# Editing a minibinder against a bacterial protein adenylyltransferase

The target was a protein adenylyltransferase from bacteria, shown here as the chain that was modelled: MASPEFVDPYLIPGSSVLRNRLGVTSGSELTRVEADLSFARALQLVNFPVGATNDLGELKQIHFRLFQDVYDWAGQVRTVDVRKDVPGADFFMPWGFIENAAAICFAELAQERFLTGLARDEFVERLAFHYEKINYIHPFREGNGRTQRVFWNRISLRAGWQLDWRPVHGEENHAAARAGSDELDLGPLIRMFDKVVTAPQAVDGEDWAVQEIKRLSIGPAADG

The binder was a 63-residue minibinder, and it started from this sequence: MRRRDDDDDYVGPPTEKSIERFVRFMIETVIDFLLNGDDASPELIEKVLEIFLEEVAEYFRRR

Predicted structure:
Amino acid sequence: MASPEFVDPYLIPGSSVLRNRLGVTSGSELTRVEADLSFARALQLVNFPVGATNDLGELKQIHFRLFQDVYDWAGQVRTVDVRKDVPGADFFMPWGFIENAAAICFAELAQERFLTGLARDEFVERLAFHYEKINYIHPFREGNGRTQRVFWNRISLRAGWQLDWRPVHGEENHAAARAGSDELDLGPLIRMFDKVVTAPQAVDGEDWAVQEIKRLSIGPAADG
Amino acid sequence: MRRRDDDDDYVGPPTEKSIERFVRFMIETVIDFLLNGDDASPELIEKVLEIFLEEVAEYFRRR
């Protein structure tokens, strides 16, 4: 490549490790500490939730709440263009359009009454549709999966459903999302959400917050 | 190679393929909004169309 020097300002200079508030320079150590700290913050968020604005602002607040101890950019939309480092992956939405595109996508979700009043099969299909749009927007440099799992669970609960992500492996989620965005085929996402969507659980057990977070596959070993 | 489930591993300028993906996304989104927007106010519809046209125009201008 007659390559311009493209420098990712999110990385520690000369490395592939994200800049962080912890002074960590090892990728494996950052992964471990990020998981522990975001898990603790996820428990706090379940017990003391942010306001439900049902839009990009809510995603930003969730991201801040989860990652504020790890990244000084927690809660902020990315300012670089990114893609998964796998063969054939397309770039996510160009970063300069994120705010406006999200406004349109969430207006569309609002027109569908935030998926309330739907029978289960229709809820699964429409959830997959709207999930794919926000996943393509991919607002943050890192932490999009956990942030979205919290967000869509909150949307789903208000619509009368709950999400249990434990049957879904990360590879299945990524492949399903790519099929939707790259191949215009929502089938894999619909099949994924058919496994994920469940009836709401009671919130009165002693360990309910931990159970909520486990269902969202958040924690040191939550993603496999 | 193992990665965190949220990792975005490559940073760089979009390709022509990714440009086409973005334009398709915007067109589909506006169409979906209009088809589901029977009870949207005229002001909201106008705003959505304005954003779409502005973003498409800006995209081609910066190319």

Everything that follows, structures and outcomes alike, was computed: a model scored each interface, and nothing was measured at the bench.

## F22H

The starting design was the first baseline, and the first mutant carried a single replacement, F22H, on the binder's first helix. So, F22H versus the baseline: the mutant was predicted to bind weaker.

In the baseline, F22 lay against the target's M93, P94 and F97, a greasy patch. The model could not place H22 reliably, so there were no new contacts to read. A likely reason is that histidine, smaller and more polar than phenylalanine, was a poorer match for that patch. The baseline kept F22.

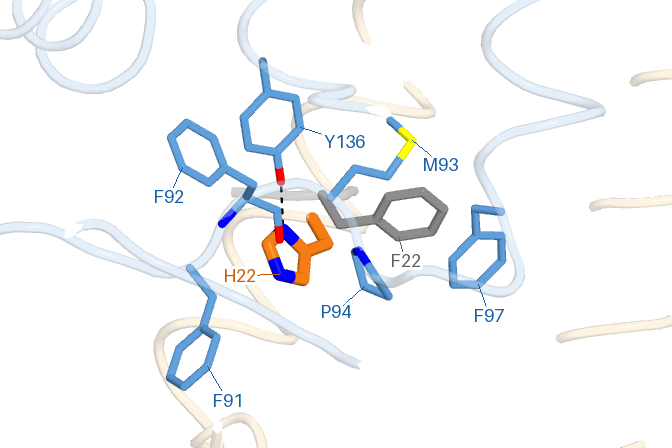
F22H in close-up, with the old side chain in gray, the new one in orange, and the target's F91, F92, M93, P94, F97 and Y136 in blue. The close-ups each come from a single predicted structure, whose polar contacts are dashed; the discussion ignores those that don't recur across predictions.

## S18I

Next came S18I, one turn earlier on the same helix. For S18I, predicted binding to the target was about steady.

S18 was a small polar residue resting on the target's F91. I18 reached further, touching D81, F91 and P94. Elsewhere, though, the binder's Y10 lost its contact with F91, and G12 lost its backbone pairing with D81. Perhaps the extra greasy contact was offset by those losses. The baseline stayed as it was.

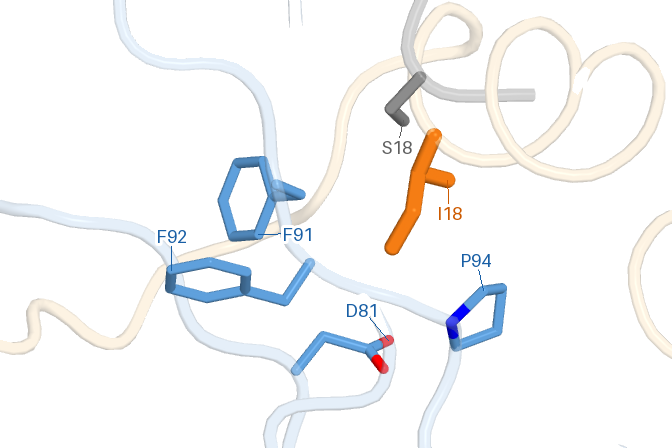
S18I in close-up, with the target's D81, F91, F92 and P94.

## R3V

This replacement sat in the loose loop at the start of the binder. With R3V, the binder appeared to bind the target just as tightly, at least by prediction.

R3 had no lasting contact with the target, and neither did V3. Swapping a long positive side chain for a short greasy one should matter little where neither meets the partner, and that fits the result. R3 stayed in the baseline.

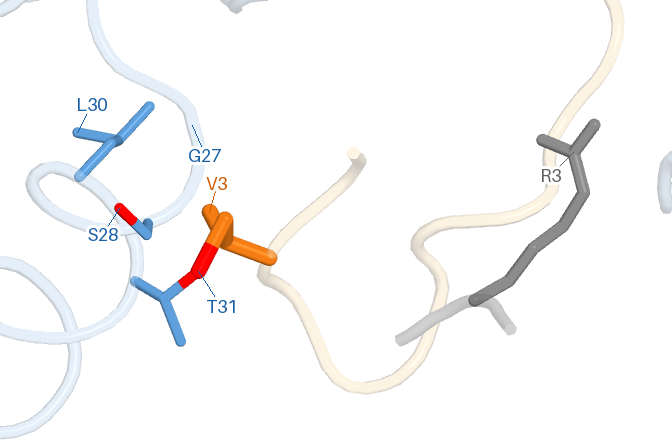
R3V in close-up, with the old binder laid onto the new pose and the target's G27, S28, L30 and T31 drawn.

## T29W and F33T

This mutant carried two replacements one helical turn apart: T29W and F33T. So, the pair versus the baseline: weaker binding was predicted.

T29 had made a hydrogen bond to the target's K133, while F33 had covered A107, E108 and Q111. Neither new side chain was placed with confidence. The pair put a bulky ring where a small polar residue had been, and a small polar residue where a ring had been, so either change could have hurt. The two were not separated here, and neither can take the blame alone. Both were dropped.

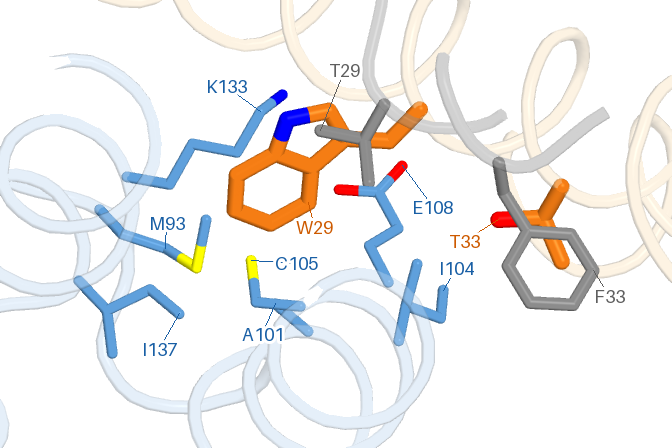
T29W and F33T in close-up, with the target's M93, A101, I104, C105, E108, K133 and I137.

## F22D

Back to position 22, this time with an acid. For F22D, predicted binding to the target was lower.

The baseline's F22 still sat on M93, P94 and F97 of the target. Once more the model gave no trustworthy placement for the new residue. The inference is simple: aspartate is small and negatively charged, and a greasy patch offers little to repay it for leaving water. The baseline held on to F22.

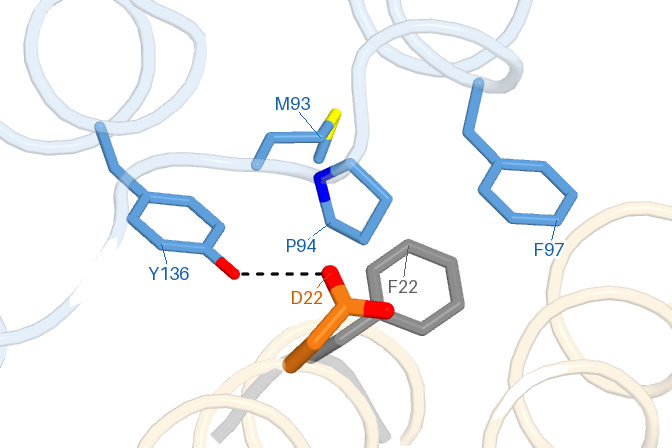
F22D in close-up, with the target's M93, P94, F97 and Y136.

## E28M

E28 was also on the first helix, but at the margin of the interface. With E28M, the binder appeared to bind the target about as tightly as before, according to the prediction.

E28 had only grazed the target's L184, and M28 found no stable partner at all. With so little contact on either side of the change, a flat result is unsurprising. E28 was retained.

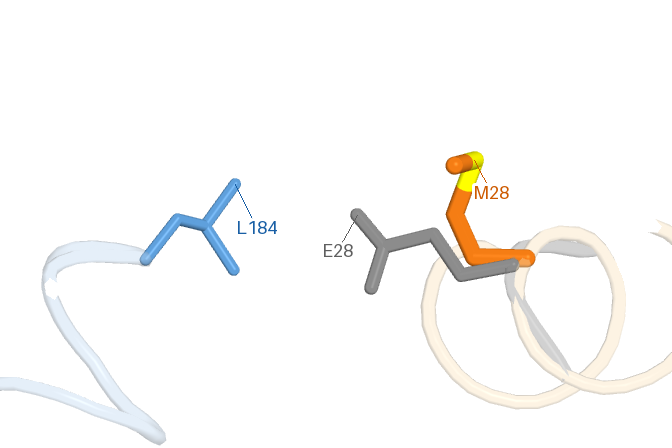
E28M in close-up, with the target's L184.

## N36K

N36 stood near the end of the first helix, close to the target's E108, Q111, E112 and R126, but touching them only lightly. The replacement was N36K. So, N36K versus the baseline: the mutant was predicted to bind tighter.

K36 formed salt bridges with both E108 and E112, although it also sat near R126, which carries the same charge. A positive side chain facing two acids is a plausible source of the gain. Other contacts shifted too: the binder's D5 gained a salt bridge with R146 and M26 touched A101, while P13 and I51 lost contacts. N36K was carried forward into a new baseline.

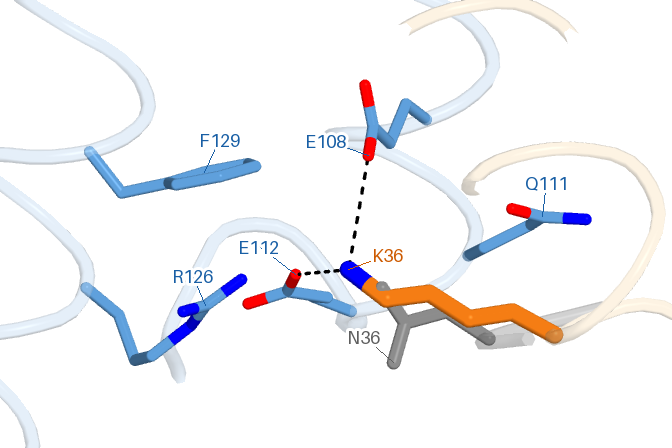
N36K in close-up, with the target's E108, Q111, E112, R126 and F129.

## R3V, on the new baseline

The same loop replacement was now made alongside K36. For R3V, predicted binding was again about steady.

This time the contacts did change. R3 had just brushed the target's G170, whereas V3 settled against A35, I218 and G219. That the prediction hardly moved suggests that these few contacts, made from a loop near the chain's end, were worth little. The baseline kept R3.

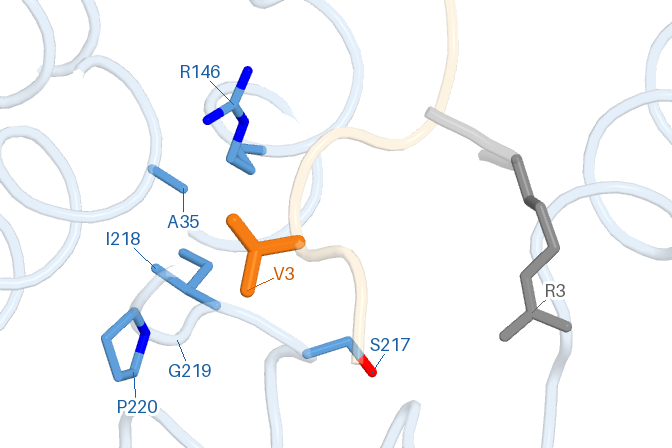
R3V in close-up, with the old binder laid onto the new pose and the target's A35, R146, S217, I218, G219 and P220.

## D32T and K36E

Two replacements came together here: D32T, and K36E at the position that had just become lysine. With D32T and K36E, the binder appeared to bind the target less tightly, as predicted.

D32 had sat near the target's E108, acid beside acid, and T32 removed that clash of charge while only skimming the same residue. K36E did the opposite. It gave up the salt bridges to E108 and E112 and put a negative charge next to both. The binder's D5 also lost its salt bridge with R146. The repulsion at position 36 is the likelier cause, but the pair was never split. D32 and K36 both stayed.

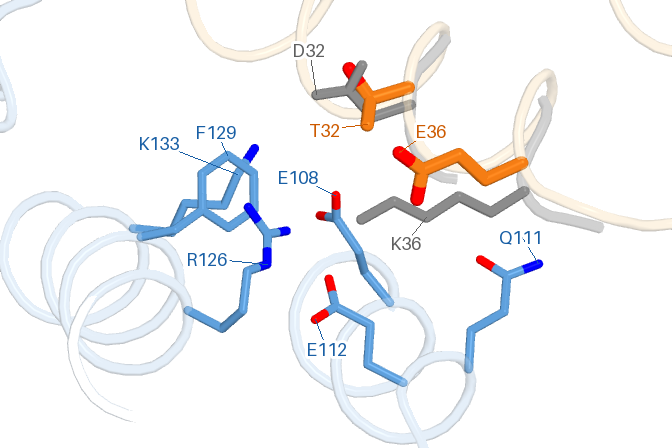
D32T and K36E in close-up, with the target's E108, Q111, E112, R126, F129 and K133.

## F25E

F25 lay on the first helix, in the middle of the interface. So, F25E versus the baseline: much weaker binding was predicted.

F25 had been in contact with the target's M93, C105, K133 and Y136. E25 could not be placed with confidence. Glutamate might have been expected to like K133, but it brought a charge to a largely greasy setting and lost the aromatic ring, which probably cost more. F25 remained in the baseline.

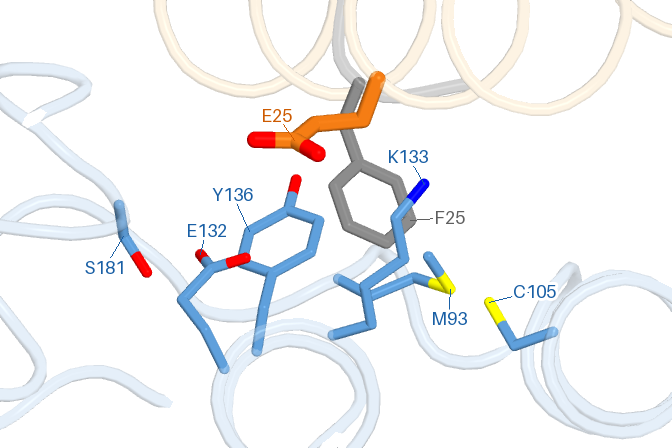
F25E in close-up, with the target's M93, C105, E132, K133, Y136 and S181.

## K17L

K17 opened the first helix, beside the target's D90. For K17L, predicted binding was far lower.

The lysine had rested against D90, an acid of opposite charge. L17 only skimmed it, and leucine has no charge to offer. That loss is a reasonable part of the explanation, but the damage spread: D5 lost its salt bridge with R146, D7 lost its hydrogen bond to H174, and D7 now sat near E142, another acid. The baseline kept K17.

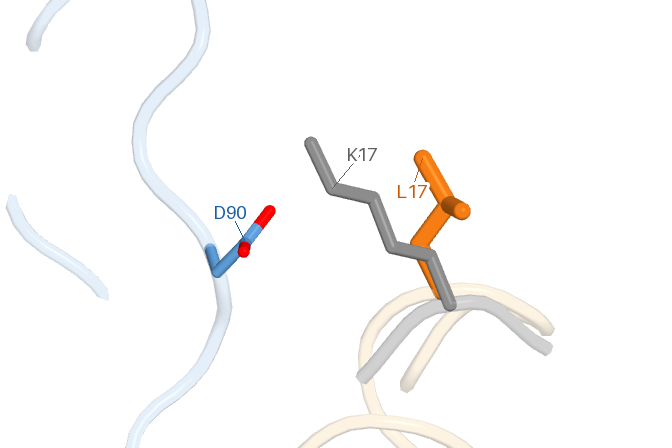
K17L in close-up, with the target's D90.

## D7N and V11T

This mutant paired D7N, in the acidic loop, with V11T, on the binder's short strand. With D7N and V11T, the binder appeared to bind the target less tightly, again a prediction.

D7 had touched K84 and H174 of the target and made a hydrogen bond to H174; N7 only brushed K84 and E142. V11 had been packed against F6, D8 and V80; T11 kept the first two and lost V80. Each change removed something, so this mutant could not say which mattered more. Neither was carried forward.

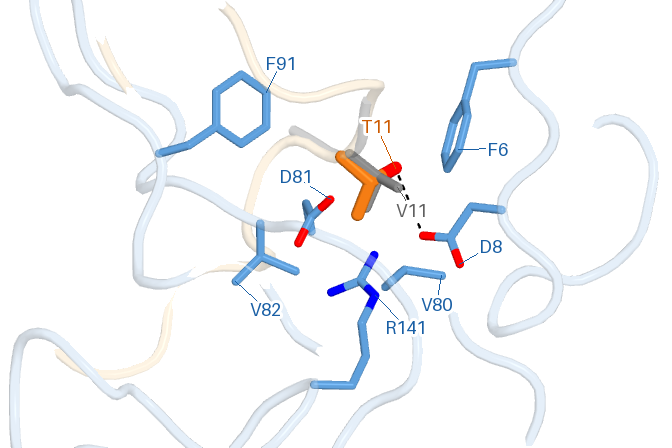
V11T in close-up, with the target's F6, D8, V80, D81, V82, F91 and R141.

## D9Y and F33Y

Two tyrosines came in together: D9Y on the strand and F33Y on the first helix. So, this double mutant versus the baseline: tighter binding was predicted.

D9 had offered little except a negative charge near the target's E142. Y9 lay across V82, K84, F92, H138, R141 and E142, with hydrogen bonds to H138 and N144. Y33 held roughly the place of F33, against A107, E108 and Q111. Most of the new contact was at position 9, so the large aromatic side chain there is the likelier source of the gain, though the two were not tested apart. K36 lost its salt bridge with E108 along the way. Both tyrosines joined the baseline.

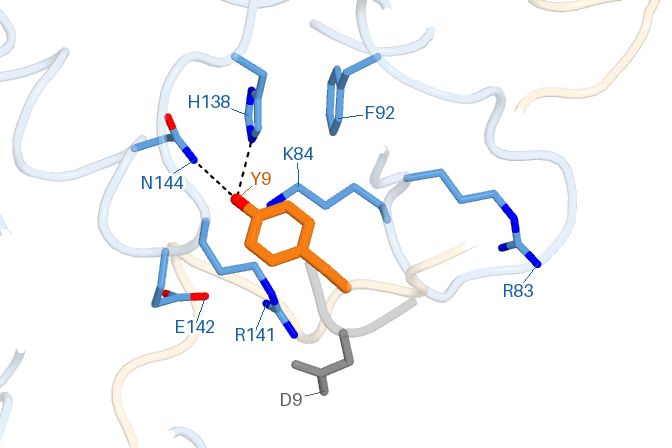
D9Y in close-up, with the target's R83, K84, F92, H138, R141, E142 and N144.

## V11S

Position 11 came up again, this time alone. For V11S, predicted binding to the target was lower.

V11 touched F6, D8 and V80. S11 kept F6 and D8, and even added a hydrogen bond to D8, but it lost V80. Serine is smaller and more polar than valine, and the new hydrogen bond apparently did not make up for the missing greasy contact. The binder's F60 also came away from P94. V11 stayed.

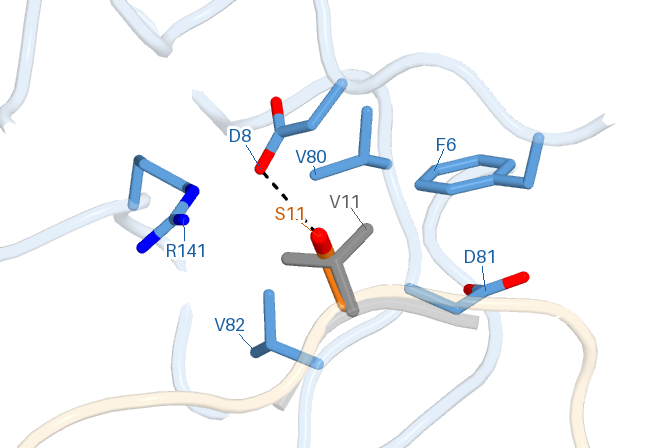
V11S in close-up, with the target's F6, D8, V80, D81, V82 and R141.

## R3K and D7E

Both replacements here were in the opening loop, and both kept the charge of the residue they replaced: R3K and D7E. With R3K and D7E, the binder appeared to bind the target about as tightly, by prediction.

K3 picked up a contact with the target's T31. E7 lost the hydrogen bond to H174 and merely skimmed K84 and E142. Nearby, R4 gained a hydrogen bond to the backbone of V168 but moved close to R149, which has the same charge. Small gains and losses may have cancelled. The baseline was unchanged.

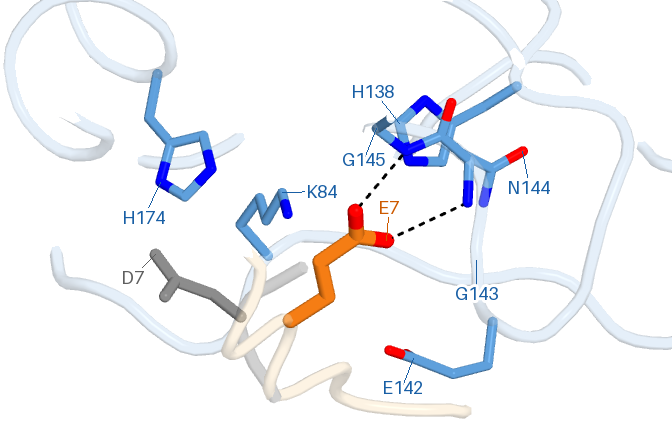
D7E in close-up, with the target's K84, H138, E142, G143, N144, G145 and H174.

## Y10I

Y10 paired with the target along the strand. So, Y10I versus the baseline: the two were predicted to bind about the same.

Y10 touched R83, D85 and F91. I10 gave up F91 but kept the other two, and it kept the backbone-to-backbone hydrogen bond with R83. That bond does not depend on the side chain, which may be why the replacement was tolerated. Y10 stayed in the baseline.

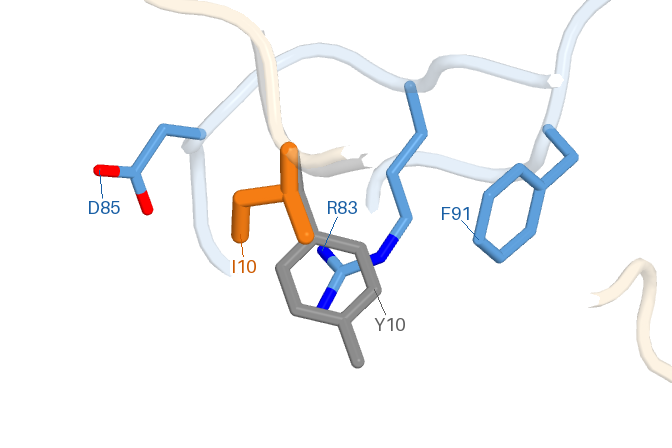
Y10I in close-up, with the target's R83, D85 and F91.

## Y59N

Y59 was on the binder's second helix. For Y59N, predicted binding was lower.

Y59 had lain against P94, G96 and F97 of the target, with a hydrogen bond from its side chain to the backbone of G96. N59 kept only F97. The binder's F60 moved onto F97 as well, but that did not rescue the prediction. The smaller, non-aromatic side chain probably covered too little of this patch. The baseline kept Y59.

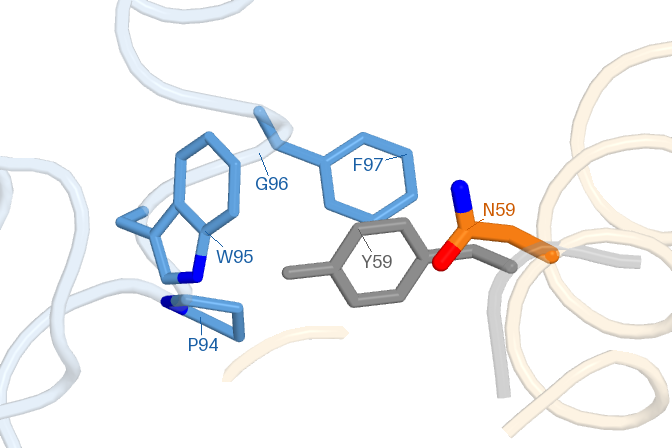
Y59N in close-up, with the target's P94, W95, G96 and F97.

## V30I

V30 was on the first helix, just grazing the target's I104. With V30I, the binder appeared to bind the target more tightly, by prediction.

The contacts do not explain this one. I30 grazed I104 just as V30 had, and no other contact changed. Isoleucine is slightly larger and still greasy, so it at least suited its surroundings, but nothing firmer can be said. V30I was carried forward.

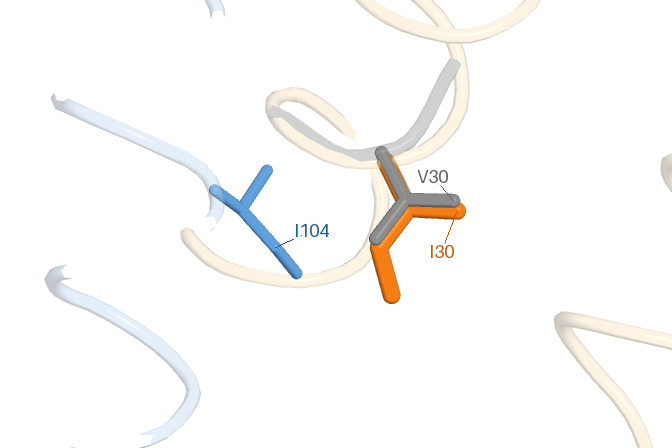
V30I in close-up, with the target's I104.

## The final design

That last baseline was the best design of the run, predicted to bind far better than the start. It carried N36K, D9Y, F33Y and V30I: MRRRDDDDYYVGPPTEKSIERFVRFMIETIIDYLLKGDDASPELIEKVLEIFLEEVAEYFRRR

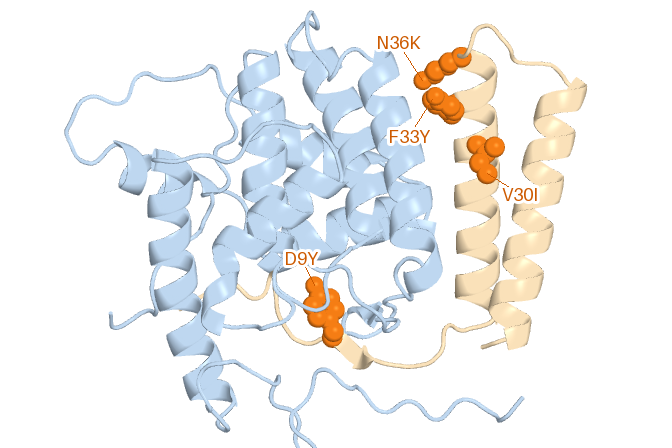
The whole final complex, with the target in pale blue, the binder in pale orange, and the side chains that differ from the start as orange spheres.

## What this target wants from a binder

The predictions favor a greasy, largely aromatic core. At position 22, phenylalanine facing the target's M93, P94 and F97 outscored both histidine and aspartate. At 25, phenylalanine far outscored glutamate, and at 59, tyrosine beside P94, G96 and F97 outscored asparagine. Other greasy side chains were not tried at these three positions, so the lesson is to avoid small polar or charged ones there.

On the strand, they favor valine at 11, where it reaches V80. Serine alone did worse, and threonine did worse in company with D7N. They also favor tyrosine at 9, over H138 and its neighbors, though that gain arrived together with F33Y.

Around the edge, charge should oppose charge. Lysine suited 36, facing E108 and E112, and glutamate there, paired with D32T, did worse. Lysine also suited 17, beside D90, where leucine did much worse.

Some positions were forgiving. Replacements at 3, 10, 18 and 28 left the prediction about level, which makes them sensible places to change a sequence for other reasons. And V30I is a reminder that a prediction can improve without a visible contact to explain it.